Nanobody variants against a putative pterin-4-alpha-carbinolamine dehydratase

The target was a putative pterin-4-alpha-carbinolamine dehydratase from bacteria. Its site spanned several beta strands, a neighbouring helix and a short loop.

Target sequence: MVNYETQVCTACRADAPRATQTQIEDFLHEYPNWELLESEGIPQLVRGYTFKNYAEALKFTNLVADLSEREGHHPAILLEWGKVRVSWWTHKIRGLHENDFIMSAKTDQLYNP

Starting nanobody (VHH) sequence: QVQLQESGGGLVQAGGSLRLSCTTSGFTSDIVKLSWFRQAPGEEREFVGAIYGRANFAYYADSVKGRFTISRDNAKNTFYLQMNSLKTEDTAVYYCAARDIFSSSGNSYDYWGQGTQVTVSS

Modelled complex:
């Protein structure tokens, strides 16, 4: 079992290898609340989180944003009343990289239902 | 409202093939996973396989790997279960199901079809 939440993101060059289909499938089996979606040809890891109200959702959003700045890897975050949707992918390679697995796992660690 | 309807079930001899269809309507962007399940009489519902993204990223239960294929036709709002090399133990009611991204668990499915019977005779 890979323990992504304890790892740190590495610099990703434009020629870095994309995650293989096997790596993605293994991640999704271990982190079943995450889904693989495609938008404009780009695969992304997506999870939805729920909260009692907008204030709690906003607090979580800010925690994810702060984490993203510390790691130098950034997601799309959609904040709605009581709901936050987080999408991870690596912009330089237009796809998934091990950093996305790391950040998805760290995002989960911020969630306290 | 979100709706799913299965079709294509029937009677088939062992070793034969059958293709199930699941017609979908009313999906929002929150609906992110489409899956097939099956249930034999007196048994619990069993996962068969799921499809992610735009159709080319699917995974399957070990019992059906290599024999079943899931595909999707977005223009027709339909996804399919192609079943080949059928065995008598594949006899079951087959259901399609859809997950909302805000479900509490990845194993939770919010919307279900009515089911279609598949019977494999020896």
């Amino acid at each position: 079992m890979v323990n992504y939440e304890t790892q740190v993101c590495t610099a990703c060059r434009a020629d870095a290898p994309r995650a293989t289909q096997t790596q993605i499938e293994d991640f999704l089996h271990e982190y079943p609340n995450w889904e693989l979606l495609e938008s404009e040809g780009i695969p992304q890891l997506v999870r939805g989180y729920t909260f009692k109200n907008y204030a709690e959702a906003l607090k979580f959003t800010n925690l994810v944003a702060d984490l993203s700045e510390r790691e130098g890897h950034h997601p799309a975050i959609l904040l709605e009343w009581g709901k936050v949707r987080v999408s991870w992918w690596t912009h330089k390679i237009r796809g998934l990289h091990e950093n996305d697995f790391i950040m998805s796992a760290k995002t989960d660690q911020l969630y306290n239902p | 409202q979100v709706q799913l309807q299965e079709s294509g079930g029937g009677l088939v001899q062992a070793g034969g093939s059958l293709r199930l269809s699941c017609t979908t309507s009313g999906f929002t962007s929150d609906i992110v996973k489409l899956s097939w399940f099956r249930q034999a009489p007196g048994e619990e519902r069993e996962f068969v396989g799921a499809i992610y993204g735009r159709a080319n990223f699917a995974y399957y239960a070990d019992s059906v790997k290599g024999r079943f294929t899931i595909s999707r036709d977005n223009a027709k709002n339909t996804f399919y279960l192609q079943m080949n090399s059928l065995k008598t133990e594949d006899t079951a009611v087959y259901y399609c199901a859809a997950r909302d991204i805000f479900s509490s668990s990845g194993n939770s499915y919010d919307y279900w079809g009515q089911g279609t019977q598949v019977t494999v005779s020896s």

All structures and outcomes here were computed, and none was measured in an assay. Residues are numbered sequentially along each chain, without an antibody scheme. Each variant was made from, and compared with, the best design so far, called the parent, and every mutation was in the binder.

Introduced into the starting design, Phe102→Leu produced a large loss in predicted binding. This CDR3 phenylalanine had rested against target Gly48, Tyr49, Thr50 and Lys83, and with leucine the binder could not be placed reliably. A glycine in a strand leaves room for a flat ring, which leucine probably filled poorly.

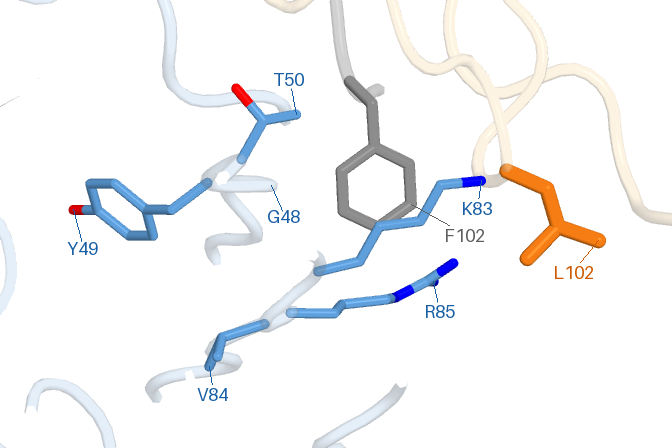
Phe102→Leu laid onto the parent's pose, with the old side chain gray, the new one orange and target residues, including Gly48, Tyr49, Thr50 and Lys83, blue. The close-ups each come from a single predicted structure, whose polar contacts are dashed; the text goes by what most predictions agree on, which may be fewer bonds.

In the Ser29→Asp variant, predicted recognition of the target was about equal to that of the parent, which was kept. The CDR1 serine had made a backbone hydrogen bond to target Arg85. Aspartate only grazed that arginine despite its opposite charge, and binder Arg99 lost its hydrogen bond to the backbone of target Asn33. Neither bond appeared essential.

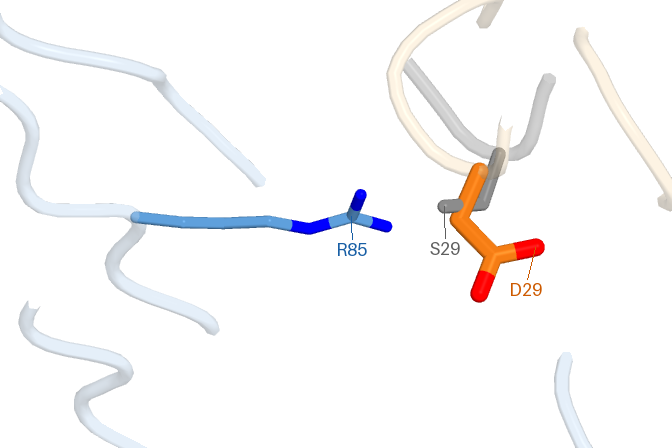
Ser29→Asp beside target Arg85.

With Phe57→Tyr, Arg99→Leu and Phe102→Trp together, modelled affinity fell steeply. In the parent, Phe57 had touched the target helix and Leu36, Arg99 had formed a salt bridge with target Glu35, and Phe102 had covered the patch around target Gly48. The variant had no dependable binding pose, and the loss could not be assigned to any one mutation.

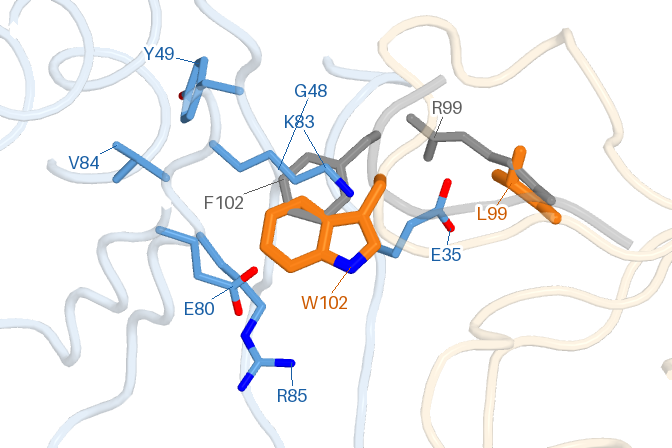
Phe102→Trp and Arg99→Leu near target Glu35, Gly48, Tyr49 and Lys83.

Made in the parent, Lys33→Arg produced a gain in predicted binding. Like lysine, the CDR1 arginine lay against target Glu35 and formed a salt bridge with it, but it also hydrogen bonded to the backbone of target Pro32. Its longer reach and additional donors probably let it serve both partners. This apparently outweighed the loss of the bond from Arg99 to target Asn33 and of the contact between Ile101 and target Glu35. The variant became the parent.

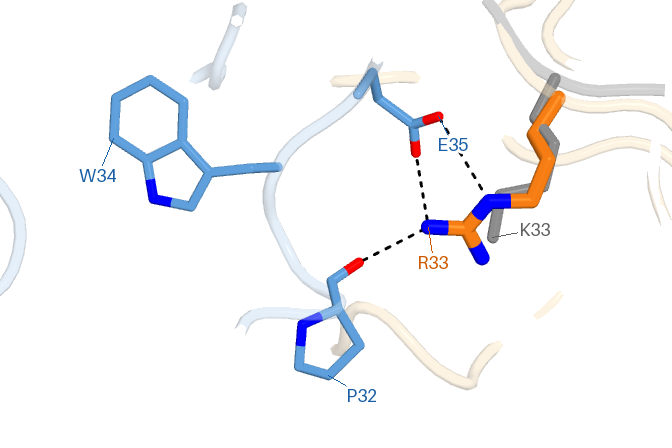
Lys33→Arg with target Pro32, Trp34 and Glu35.

In the Phe57→Leu variant, computed recognition was poorer than in the parent. The CDR2 ring had contacted target Gln21, Ile24 and Glu25 on the helix, along with Leu36. Leucine kept all but Ile24, suggesting that its shorter reach mattered in this parent. Phe57 stayed.

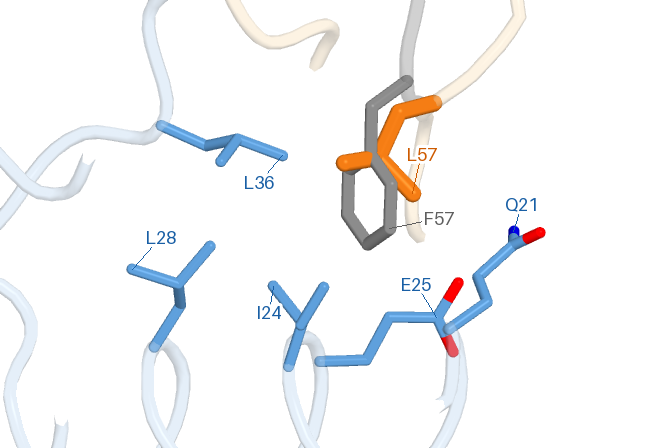
Phe57→Leu among target Gln21, Ile24, Glu25, Leu28 and Leu36.

With Ser29→Phe, Tyr52→Phe and Gly53→Trp, predicted affinity rose. The mutated residues' own contacts did not explain why: position 29 still only brushed target Arg85, position 52 still met target Leu28, Glu35 and Leu36, and position 53 still had no consistent partner. Elsewhere, binder Arg54 gained a hydrogen bond between its backbone and that of target Glu38, Ile101 reached target Arg85, and Val32 left target Leu37. The loops may have settled differently, but no single mutation could be credited. All three were carried forward.

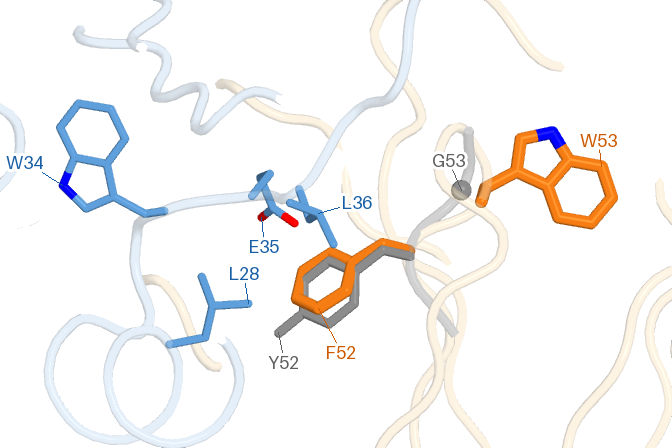
Tyr52→Phe and Gly53→Trp near target Leu28, Trp34, Glu35 and Leu36.

Introduced into this new parent, Phe52→Gly weakened predicted binding and was dropped. Removing the ring ended its packing against target Leu28, Glu35 and Leu36. Binder Arg33 also lost its bond to target Pro32, while Arg54 and Ala55 lost contacts with target Leu37 and Leu36, respectively. New contacts elsewhere did not compensate, and the ring seemed to support its neighbours as well as cover the target.

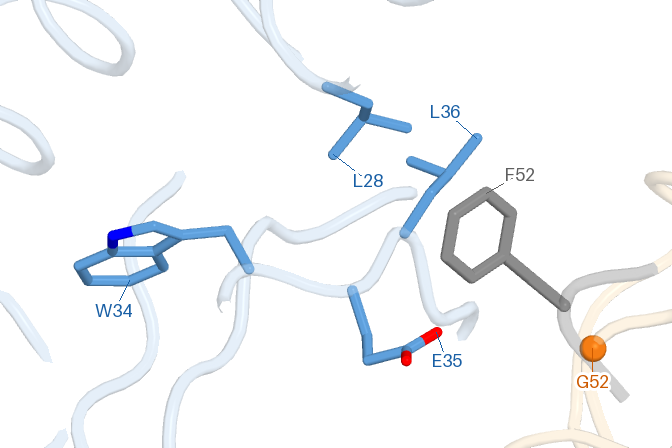
Phe52→Gly facing target Leu28, Trp34, Glu35 and Leu36.

In the Arg33→Glu variant, modelled recognition was far poorer than in the parent. Arginine had engaged both target Glu35 and the Pro32 backbone, whereas glutamate left the binder's placement uncertain. The likely cause was a negative charge facing Glu35, on a side chain that could no longer donate a hydrogen bond to a backbone carbonyl.

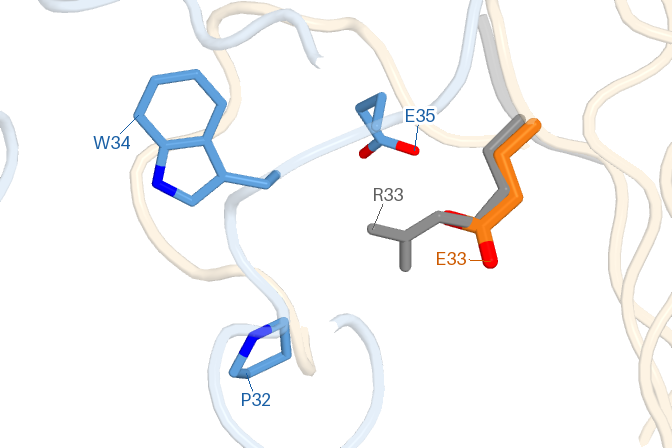
Arg33→Glu beside target Pro32, Trp34 and Glu35.

With Arg54→Glu, expected affinity fell. The CDR2 arginine had leaned on target Leu37 and paired its backbone with that of target Glu38, while glutamate hardly reached either. A backbone bond needs no particular side chain, but repulsion from Glu38 may have eased this part of the loop away.

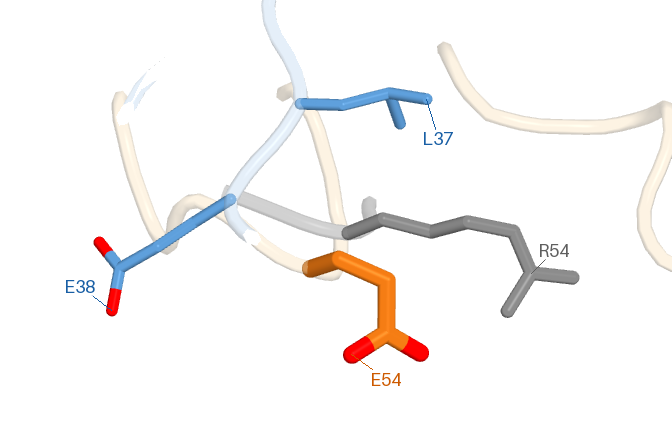
Arg54→Glu alongside target Leu37 and Glu38.

Placed in the parent, Arg99→Tyr produced a large loss in computed binding. Tyrosine still touched target Glu35 but could not replace the salt bridge, and the backbone bond between binder Arg54 and target Glu38 also disappeared. Gains elsewhere, including a salt bridge from binder Lys65 to target Glu25, did not make up the difference. Glu35 appeared to favor a second positive partner in addition to binder Arg33.

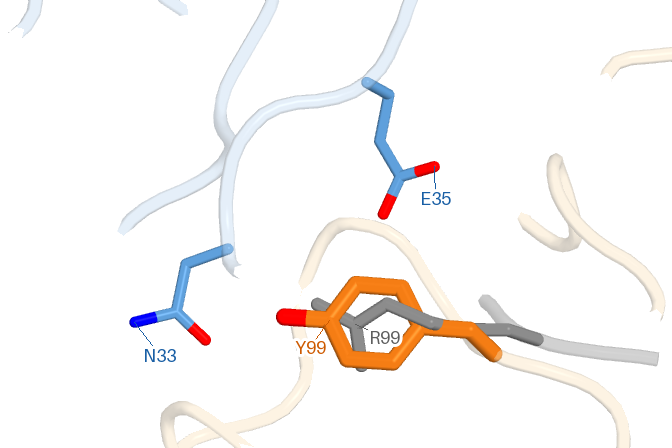
Arg99→Tyr with target Asn33 and Glu35.

In the Ile101→Trp variant, predicted recognition was much poorer than in the parent. The CDR3 isoleucine had sat against target Val46, Arg47 and Arg85. Tryptophan kept Val46 and Arg85, lost Arg47, and spread onto target Glu35 and Leu37. Its bulk may have fitted the strand surface badly or crowded the charged groups around Glu35.

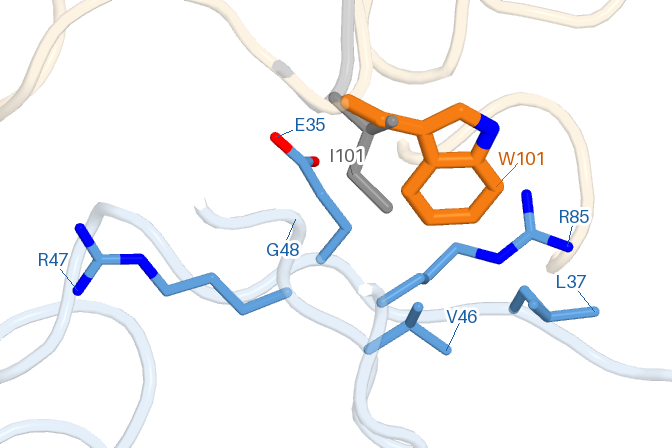
Ile101→Trp among target Glu35, Leu37, Val46, Arg47 and Arg85.

With Phe52→Tyr, which restored the starting residue, modelled affinity rose, and the variant became the parent. Both rings contacted target Leu28, Glu35 and Leu36, and binder Ile101 lost its contact with target Arg85, so the contacts did not account for the gain. The hydroxyl may have suited a partly exposed position. The result also suggested that the earlier triple mutation owed its benefit to Phe29, Trp53 or both.

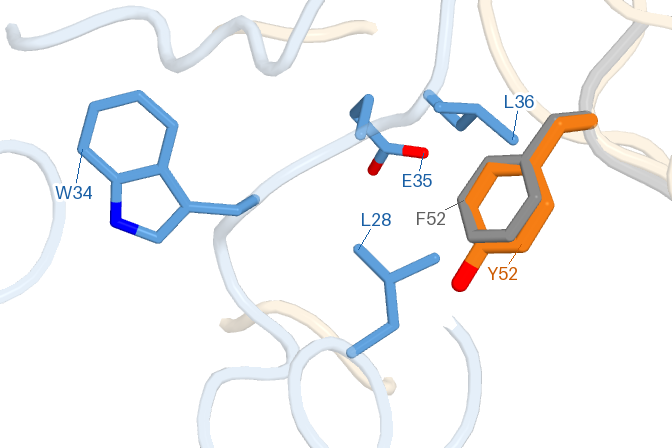
Phe52→Tyr against target Leu28, Trp34, Glu35 and Leu36.

Introduced together, Phe29→Met, Ile101→Ala and Gly106→Glu sharply reduced predicted binding. Phe29 had by now settled against target Arg85, which methionine only skimmed. Alanine gave up the isoleucine's packing with target Val46, Arg47 and Gly48 for a backbone hydrogen bond to Gly48. Glu106 touched target Pro32 but lacked the glycine's backbone bond to target Asn33, which instead bonded to binder Arg99. Lost packing was a plausible cause, although the mutations were not tested separately.

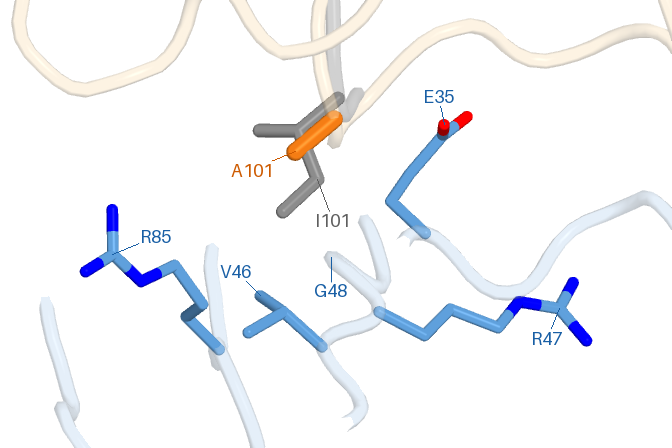
Ile101→Ala near target Val46, Arg47, Gly48 and Arg85.

When Phe57→Leu was repeated in the current parent, computed recognition was about unchanged, and Phe57 was retained. Both side chains contacted target Gln21, Glu25 and Leu36. Here phenylalanine no longer reached target Ile24, which may explain why the same mutation had been costly earlier but was now tolerated.

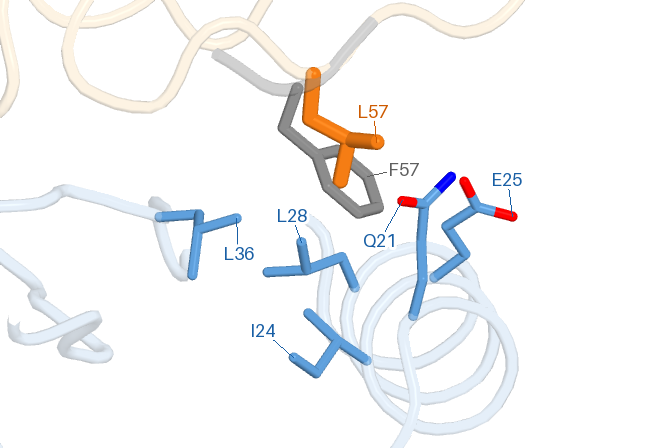
Phe57→Leu beside target Gln21, Ile24, Glu25, Leu28 and Leu36.

With Phe102→Tyr, predicted affinity stayed about where it was, and the parent was kept. Tyrosine covered target Gly48, Tyr49, Thr50 and Lys83 as phenylalanine had, although binder Phe29 lost its packing against target Arg85. Set beside the leucine variant, this suggested that the patch needed an aromatic ring and was indifferent to the hydroxyl.

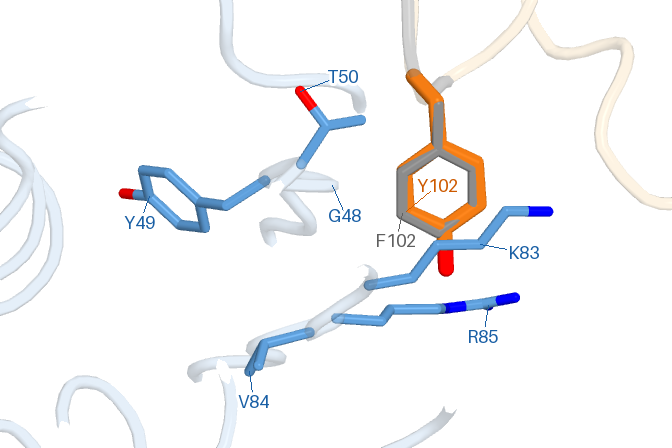
Phe102→Tyr with target Gly48, Tyr49, Thr50 and Lys83.

Made in the parent, Ala55→Leu produced a large loss in modelled binding. The CDR2 alanine had nestled against target Leu36 and Leu37. Leucine kept both and added target Glu38, but binder Arg54 lost its contact with Leu37 and its backbone bond to Glu38, and Phe29 came away from target Arg85. The larger side chain probably wedged the loop off the strand.

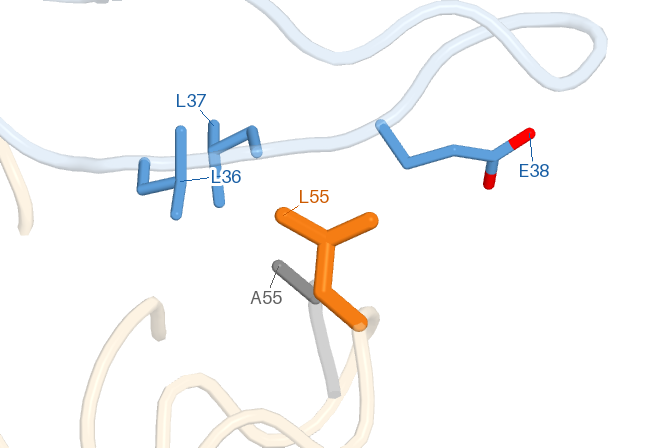
Ala55→Leu alongside target Leu36, Leu37 and Glu38.

The best design overall was the one obtained by restoring Tyr52. It differed from the start by Ser29→Phe, Lys33→Arg and Gly53→Trp, and was predicted to bind far better, with a confidently modelled interface.

Final sequence: QVQLQESGGGLVQAGGSLRLSCTTSGFTFDIVRLSWFRQAPGEEREFVGAIYWRANFAYYADSVKGRFTISRDNAKNTFYLQMNSLKTEDTAVYYCAARDIFSSSGNSYDYWGQGTQVTVSS

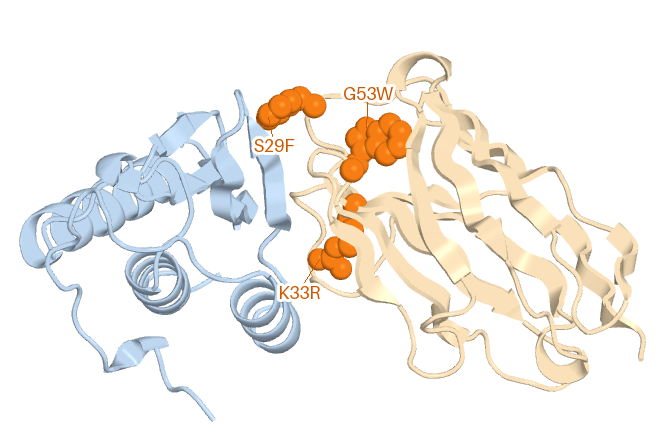
The whole final complex, with the target pale blue, the binder pale orange and the side chains that differ from the start as orange spheres.

Taken together, the predictions favored positive charge around target Glu35, supplied by binder Arg33 and Arg99, with arginine preferred to lysine at 33. They favored aromatic packing nearby: tyrosine over phenylalanine at binder position 52, against target Leu28, Glu35 and Leu36, and either ring at 102, over target Gly48 to Thr50. Isoleucine suited binder position 101, and phenylalanine was the safer choice at 57, where leucine matched it in only one of two parents. Arg54 and a small Ala55 suited the close approach of CDR2 to target Leu36 through Glu38. Binder Phe29, Trp53 and Gly106 belonged to the best design, though their separate contributions remained unresolved.

The predictions argued against glutamate at binder positions 33 and 54, tyrosine in place of Arg99, removal of the ring at 52 or 102, and added bulk at 55 or 101, where touching more of the target came with much weaker modelled binding.